Substitutions in a nanobody against a Rikenellaceae UPF0102 protein

The target is J6V19_01925, a UPF0102 family protein from Rikenellaceae. Its site spans loops, neighboring strands and part of a helix, and the binder is a nanobody. Each effect described comes from a computed assessment of the interface in a predicted structure, and nothing is measured.

Target sequence: MFDVTSIDVGSRGEDIAMEWLREQGYYIVERNWRIGHYEIDIIAQHFDTLHFVEVKTRKLGGWQSPYDSIDSRKIAALRRGALAYRNIHHTPFEIQFDLIAIVIDDHGNYTLEYTERII

Starting nanobody: QVQLVESGGGLVQAGGSLRLSCAASGSSLSDLSVGWYRQAPGKQRDFLAVILTSGSTLYADSVKGRFTISRDNAKNTAYLQMNSLKVEDTAVYYCAAKYKSSSGKTYWGQGTQVTVSS

Co-folded model of the target and the binder:
């Protein structure tokens, strides 16, 4: 039997992050953008900036924090993804890397922390 | 401190047009990227369009081809030309502005009501 719960949590986390960004005035340009081995969870535009947003979601009381998961490999992947995006689209926007960390409890309540410029 | 005042809203028949204005004070508009947003009752605020200090623009897919953002720096005013209006365009429309390359504050206007009747 496949574990559907972990997929549901991550997918819900991305939906929460996207809704929150829209409420803050961001325009969602891409979701789950992939080219080759690069993956960007959300690309959102806000005025003169494209925000490449990593979304990390965990259950409350789990042994792993969403804040623990930004390692050097993910940072390198984000940078390579942004370069690939810029080469394809020739964007006039500045590029910035951000993190949204979400913790969800058993009742569907959540906390959301937005950290700009993680790189 | 940047202040933004929207005007030009009102009642219009479906298929009609309106031009909204966003008059800025406290800063030159040439230093600001300007965006237009709208919010219908019970719904989230939606992005419509942005014009950068460079003059580059971006439109939400929902309004592309019908709405045009522009600015007149001499009048310190940005505009949203809305054509082929539909009942679902009924909302409060907001302009917003932010200095280029700033992680600083977004400045918001107070909003102007647009009502599209069938």
């Amino acid at each position: 039997m496949f574990d559907v719960t972990s997929i549901d949590v991550g997918s819900r986390g991305e939906d929460i992050a996207m809704e929150w960004l829209r409420e803050q005035g961001y325009y969602i340009v891409e979701r789950n953008w992939r080219i080759g081995h690069y993956e960007i969870d959300i690309i959102a535009q806000h005025f003169d900036t494209l925000h490449f947003v990593e979304v990390k979601t965990r259950k409350l009381g789990g042994w792993q924090s969403p804040y623990d998961s930004i390692d050097s490999r993910k940072i390198a992947a984000l940078r390579r993804g942004a370069l690939a995006y810029r080469n394809i689209h020739h964007t006039p926007f500045e590029i910035q890397f951000d993190l949204i960390a979400i913790v969800i409890d058993d009742h569907g309540n959540y906390t959301l922390e937005y950290t700009e410029r993680i790189i | 401190q940047v202040q933004l005042v929207e005007s030009g809203g009102g009642l219009v028949q479906a298929g009609g047009s309106l031009r909204l204005s966003c008059a800025a004070s406290g800063s030159s508009l040439s230093d600001l990227s300007v965006g237009w947003y709208r919010q219908a009752p019970g719904k989230q605020r939606d992005f419509l369009a942005v014009i950068l200090t460079s003059g580059s623009t971006l439109y939400a897919d929902s309004v592309k081809g019908r709405f045009t953002i522009s600015r007149d720096n001499a009048k310190n005013t940005a505009y949203l030309q809305m054509n082929s209006l539909k009942v679902e365009d009924t909302a409060v429309y907001y302009c917003a502005a932010k200095y280029k390359s700033s992680s600083g504050k977004t400045y918001w206007g107070q909003g102007t009501q647009v009502t599209v009747s069938s």

Numbering is sequential along each chain, with no antibody scheme. The site includes the target's aromatic Tyr27, Phe47 and Phe93, along with Asp48 and Pro92. Substitutions are always in the binder and are made on the running best, initially the starting nanobody.

Problem. A variant combines Gly35Tyr in CDR1 with Lys100Glu and Ser101Lys in CDR3. Gly35 grazes target Phe47, Lys100 grazes target Asp48, and Ser101 hydrogen-bonds to Asp48 through its backbone. What happens?

Solution. Predicted affinity is far lower, and no reliable pose emerges. Tyrosine may crowd Phe47, or glutamate may repel Asp48, but the causes cannot be separated.

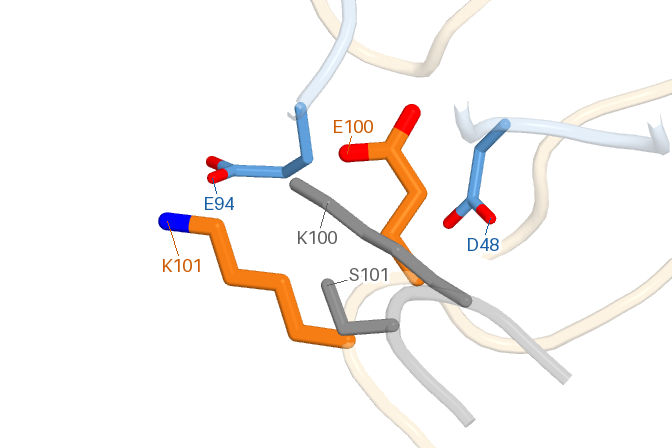
Ser101Lys and Lys100Glu near target Asp48 and Glu94, with old side chains gray, new ones orange and target residues blue. Throughout, dashed lines are the polar contacts of just the one model drawn; only those that persist from model to model count as bonds in the text.

Problem. Val50 in CDR2 and Lys98 and Thr106 in CDR3 all lie against target Phe47. How do Val50His, Lys98Val and Thr106Tyr fare together?

Solution. Computed binding goes down sharply, leaving the complex uncertain. Adding two rings while shortening the lysine may spoil the fit around Phe47.

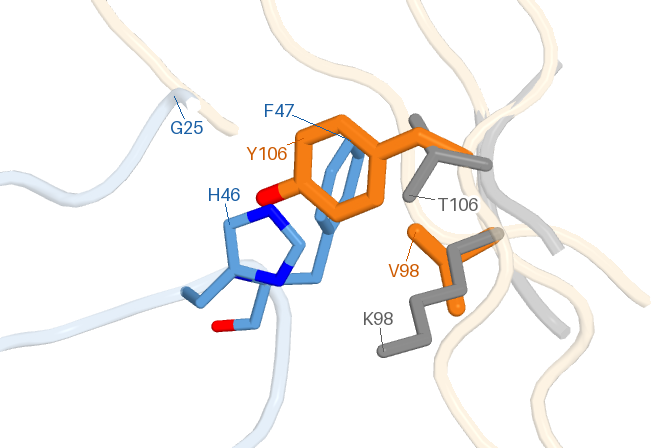
Thr106Tyr and Lys98Val, overlaid on the earlier pose, near target Gly25, His46 and Phe47.

Problem. Val50 rests on target Phe47, which CDR3's Ala97 only brushes. What do Val50Leu and Ala97Phe do?

Solution. The variant is predicted to bind much worse and has no dependable pose. Both substitutions add hydrophobic bulk, for which there may be no room.

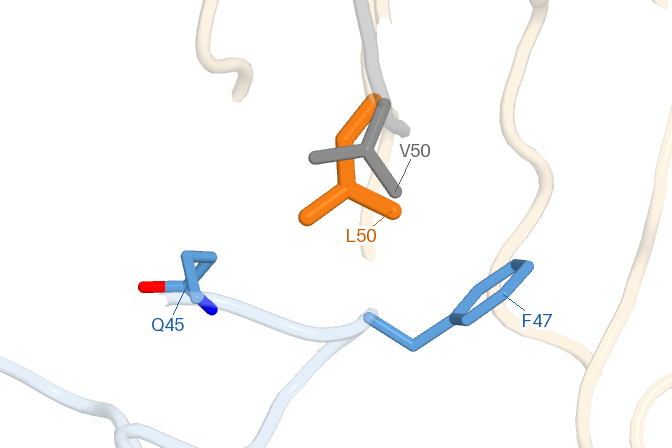
Val50Leu near target Gln45 and Phe47.

Problem. Ser33 in CDR1 contacts target Phe47, Leu52 in CDR2 contacts target Asp48 and Phe93, and Ser103 in CDR3 has no lasting partner. What follows from Ser33Arg, Leu52Phe and Ser103Val?

Solution. The predicted effect is strongly negative, with no trustworthy placement of the binder. Crowding by arginine or phenylalanine is plausible, though neither is tested alone.

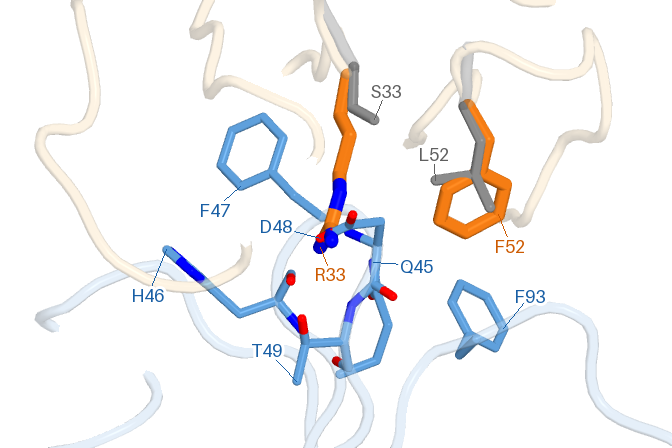
Ser33Arg and Leu52Phe, overlaid on the earlier pose, near target Phe47, Asp48 and Phe93.

Problem. Consider Val34Ile, Ser56Asn and Ser101Leu. Val34 in CDR1 skims target Phe47, Ser56 in CDR2 meets target Pro92, and Ser101 has its backbone bond to target Asp48. Does the prediction move?

Solution. Predicted affinity is about the same, so the running best stays. Ile34 and Asn56 keep the old contacts. Leu101 retains the bond and adds packing against target Asp48 and Glu94, while binder Gln44 loses its hydrogen bond to target Glu19. Gains and losses may cancel.

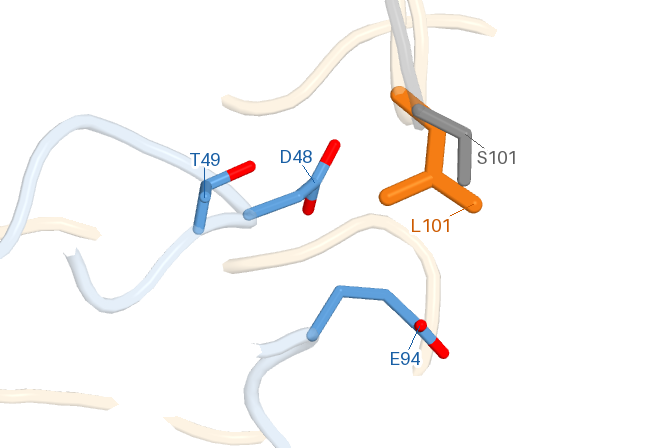
Ser101Leu near target Asp48, Thr49 and Glu94.

Problem. Ser56 touches target Pro92, Ala96 in CDR3 grazes target Phe47, and Ser103 makes no consistent contact. What about Ser56Gln, Ala96Gly and Ser103Thr?

Solution. Computed binding holds level, and the variant is not kept. Gln56 stays on Pro92, Gly96 still grazes Phe47, and Thr103 reaches target Arg117. Binder Leu52 gains Pro92, while framework Tyr37 gains Phe47 but loses its hydrogen bond to the backbone of target Gly25. The contacts seem to shift without improving the fit.

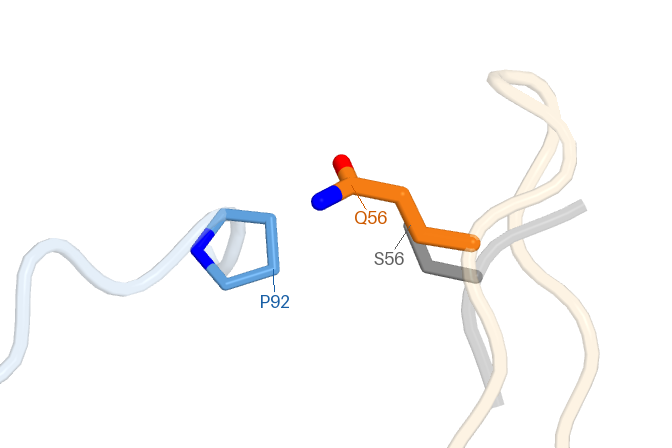
Ser56Gln beside target Pro92.

Problem. Leu52 sits against target Asp48 and Phe93, and Ser101's backbone bonds to Asp48. How does Leu52His with Ser101Asn compare?

Solution. Predicted affinity falls steeply, and the pose is unresolved. A polar ring may suit the spot beside Phe93 poorly, although the asparagine could also contribute.

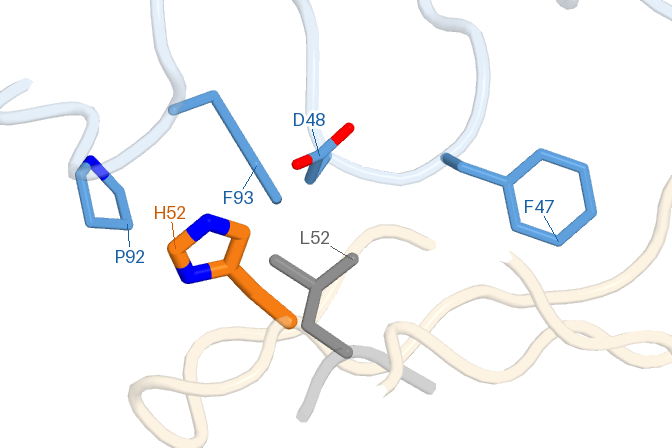
Leu52His near target Phe47, Asp48, Pro92 and Phe93.

Problem. Starting from those same contacts with target Asp48 and Phe93, what if Leu52His is paired with Ser101Tyr?

Solution. This variant is predicted to bind worse. His52 hydrogen-bonds to Asp48 and the backbone of target Phe47, and presses against both and Phe93. Tyr101, however, has no stable contact, and binder Ser56 takes over from Leu58 on Phe93. Fitting the histidine may displace other parts of the binder, offsetting its new bonds.

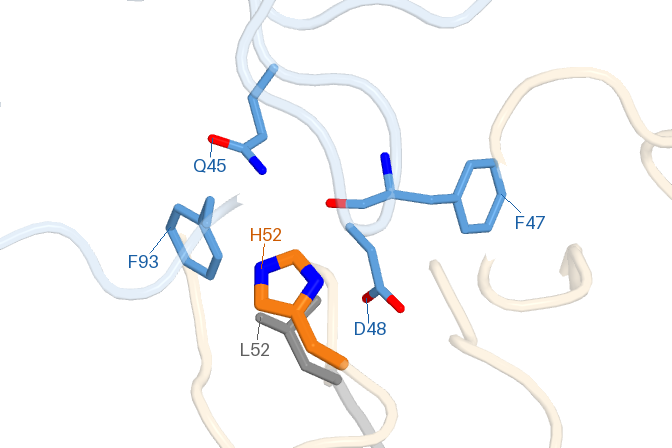
Leu52His near target Gln45, Phe47, Asp48 and Phe93.

Problem. Val34 and Gly35 lightly touch target Phe47, and Ser101 bonds to target Asp48. What is the effect of Val34Pro, Gly35Glu and Ser101Asp?

Solution. It is predicted to be strongly negative, and no convincing pose forms. Proline could distort the backbone, glutamate puts charge beside a hydrophobic ring, and aspartate may repel Asp48.

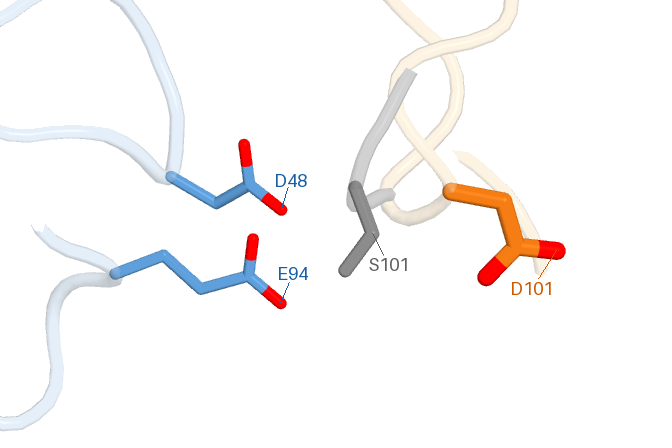
Ser101Asp, overlaid on the earlier pose, near target Asp48 and Glu94.

Problem. Val34Leu changes a residue that skims target Phe47, and Ser56Gly changes one lying on target Pro92. Which way does the prediction go?

Solution. Computed binding goes down, and the binder's position is uncertain. Glycine removes the side chain that meets Pro92, while leucine lacks the beta branching of valine and isoleucine. Either might matter.

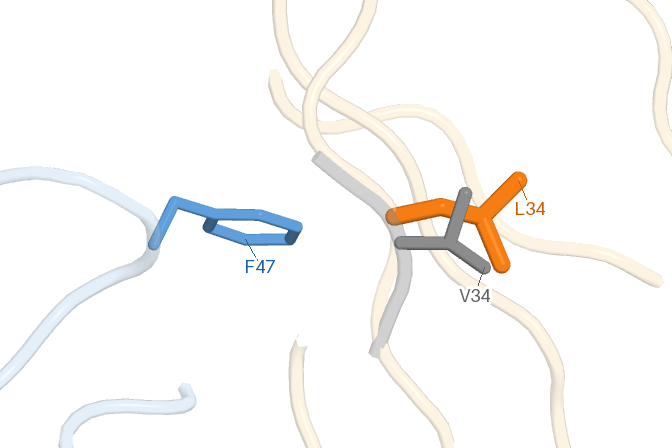
Val34Leu near target Phe47.

Problem. Val50 lies against target Phe47. What does Val50Gly do alone?

Solution. Predicted affinity is lower. Gly50 makes no lasting contact, although binder Ser33 gains a hydrogen bond to target Asp48, and binder Ser102 touches target Thr49 and bonds to target Gln96. These polar gains apparently cannot replace valine's hydrophobic cover for Phe47.

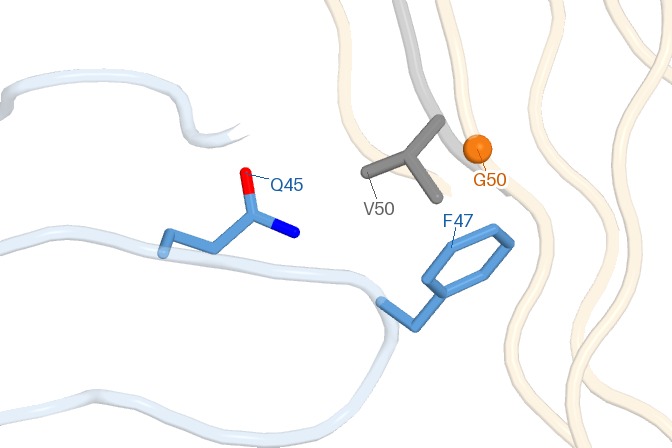
Val50Gly near target Gln45 and Phe47.

Problem. Ser101 bonds to target Asp48 through its backbone. How does Ser101Tyr fare by itself?

Solution. The predicted effect is neutral, and the running best stands. Tyr101 keeps the bond, which needs no particular side chain, and leans on target Glu94, while binder Leu52 gains target Pro92. Since tyrosine is tolerated alone, His52 is the likelier cause of the loss when the two are paired.

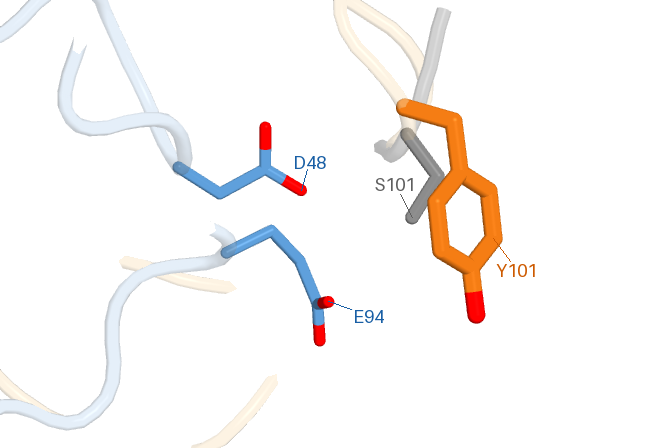
Ser101Tyr near target Asp48 and Glu94.

Problem. Gly35, with no side chain, scarcely reaches target Phe47. What happens with Gly35Asn?

Solution. Predicted affinity is higher, and this becomes the running best. Asn35 packs against Phe47, as binder Ala96 now does, and binder Leu52 gains target Pro92. A compact, uncharged side chain probably fills a gap beside the ring, where tyrosine may be too large and glutamate's charge unwelcome.

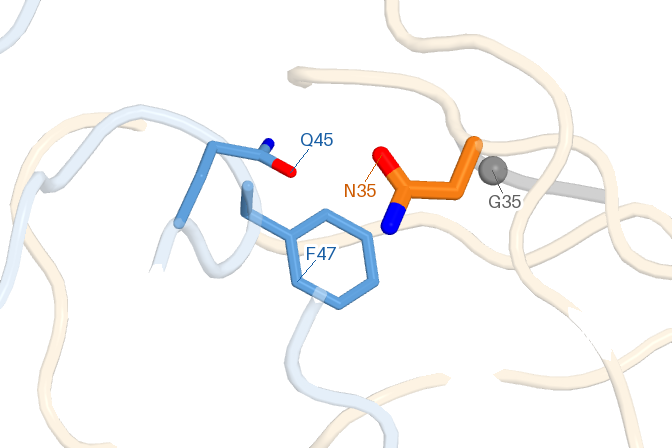
Gly35Asn near target Gln45 and Phe47.

Problem. Val50 now contacts target Phe47 and Phe93, CDR2's Leu58 contacts target Tyr27 and Phe93, and Lys100 grazes target Asp48. What do Val50Glu, Leu58Ile and Lys100Ser bring?

Solution. The variant is predicted to bind far worse, with no reliable pose. Burying glutamate between two phenylalanines is a likely cost, though the other substitutions may share the blame.

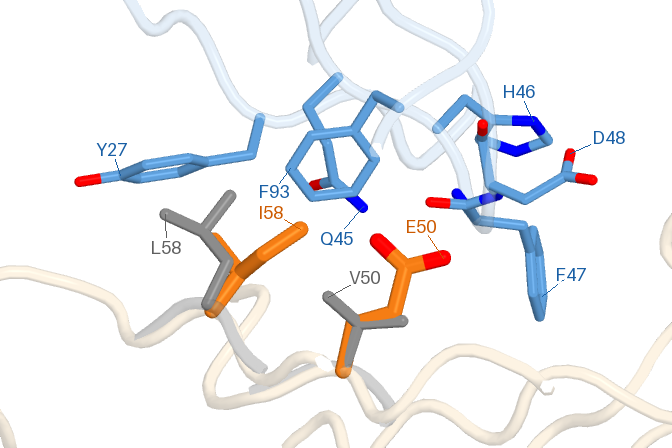
Leu58Ile and Val50Glu, overlaid on the earlier pose, near target Tyr27, Phe47 and Phe93.

Problem. In the running best, Ser101 only brushes target Asp48, and Thr106 rests on target Phe47. What comes of Ser101Gly with Thr106Ile?

Solution. Computed binding goes up, and both substitutions are carried forward. Gly101 restores the backbone bond to Asp48, and Ile106 stays against Phe47. Glycine may let the loop settle, and isoleucine offers the ring a more hydrophobic surface, but their separate shares are unknown.

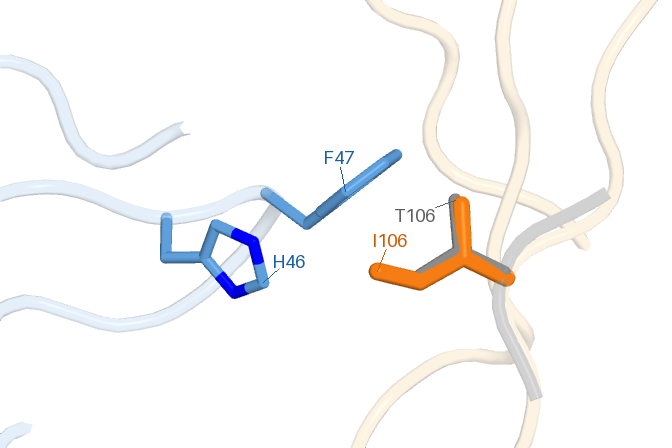
Thr106Ile near target His46 and Phe47.

Problem. Asn35 contacts target Phe47; Leu52 contacts target Asp48, Pro92 and Phe93; and Leu58 contacts target Tyr27 and Phe93. How do Asn35Thr, Leu52Val and Leu58Ile compare?

Solution. Predicted affinity is essentially unchanged, and the variant is set aside. Thr35 keeps Phe47, Val52 gives up Pro92, and Ile58 adds target Gln45. Binder Ser56 moves from Pro92 to Phe93, binder Val50 loses Phe93, and the binder's own Phe47 loses Gln45. Similar or slightly smaller side chains appear acceptable here.

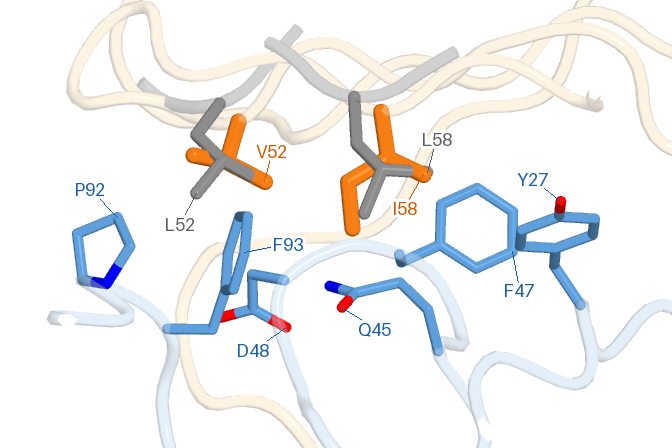
Leu52Val and Leu58Ile near target Tyr27, Gln45, Asp48 and Phe93.

Problem. Leu58 spans target Tyr27 and Phe93, Gly101 bonds to target Asp48, and Ile106 meets target Phe47. What results from Leu58Val, Gly101Ser and Ile106Met?

Solution. Computed binding goes down a long way. Val58 loses Tyr27, Ser101 merely grazes Asp48, and binder Val50 loses Phe93, although Met106 touches target His46 as well as Phe47. Valine seems too short to bridge the two rings, and the missing backbone bond may add to the cost.

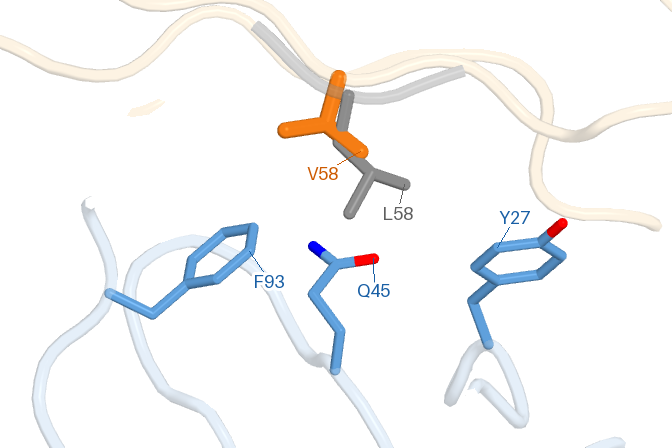
Leu58Val near target Tyr27, Gln45 and Phe93.

Problem. Ser28 in CDR1 has no regular partner, Leu52 touches target Asp48, Pro92 and Phe93, and Ser56 touches Pro92. What do Ser28Thr, Leu52Ala and Ser56Ala do?

Solution. The variant is predicted to bind better and becomes the running best. Thr28 still has no regular partner, Ala52 keeps Asp48 and Phe93, and Ala56 covers Pro92 and Phe93. Binder Ser33 now lies against Asp48 and hydrogen-bonds to its backbone. Binder Leu58 gains target Gln45, which binder Phe47 loses, and binder Val50 loses Phe93. Small nonpolar side chains may let CDR2 sit closer, though no substitution is isolated.

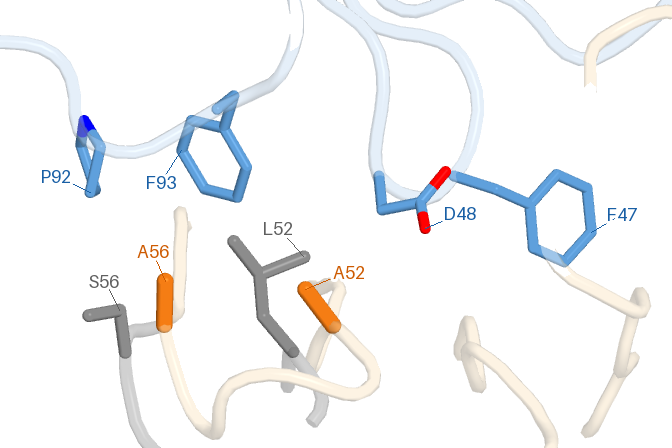
Leu52Ala and Ser56Ala near target Phe47, Asp48, Pro92 and Phe93.

The overall best carries Ser28Thr, Gly35Asn, Leu52Ala, Ser56Ala, Ser101Gly and Thr106Ile. Its predicted affinity is far higher than at the start, and its interface is modelled with confidence.

Final nanobody: QVQLVESGGGLVQAGGSLRLSCAASGSTLSDLSVNWYRQAPGKQRDFLAVIATSGATLYADSVKGRFTISRDNAKNTAYLQMNSLKVEDTAVYYCAAKYKGSSGKIYWGQGTQVTVSS

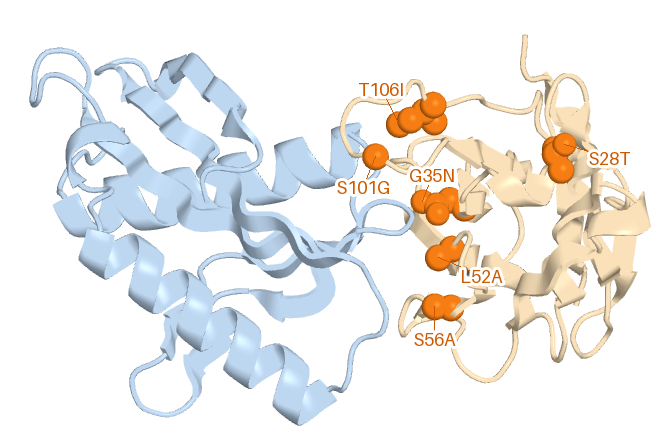
The whole final complex, with the target pale blue, the binder pale orange and side chains that differ from the start as orange spheres.

The predictions favor a close-fitting pocket around target Phe47, formed by binder Ser33, Asn35, Val50, Ala96, Lys98 and Ile106. Position 35 does well with a compact, uncharged side chain, and position 50 with valine. Isoleucine at 106 is favored together with glycine at 101.

Against target Asp48, Pro92 and Phe93, the predictions favor alanines at binder positions 52 and 56. Position 58 appears to need leucine or isoleucine to reach both Phe93 and target Tyr27, which also meets framework Phe47, Ala60 and Asp61. Hydrogen bonds complete the modelled interface, from binder Ser33 and Tyr37 to the backbones of target Asp48 and Gly25, and from binder Ser102 to target Glu116 and Arg117.

The predictions disfavor removing the side chain at 50. With less certainty, because these changes come in combinations, they also disfavor rings at 52, valine at 58, bulky or charged additions around target Phe47, and new acidic residues near target Asp48.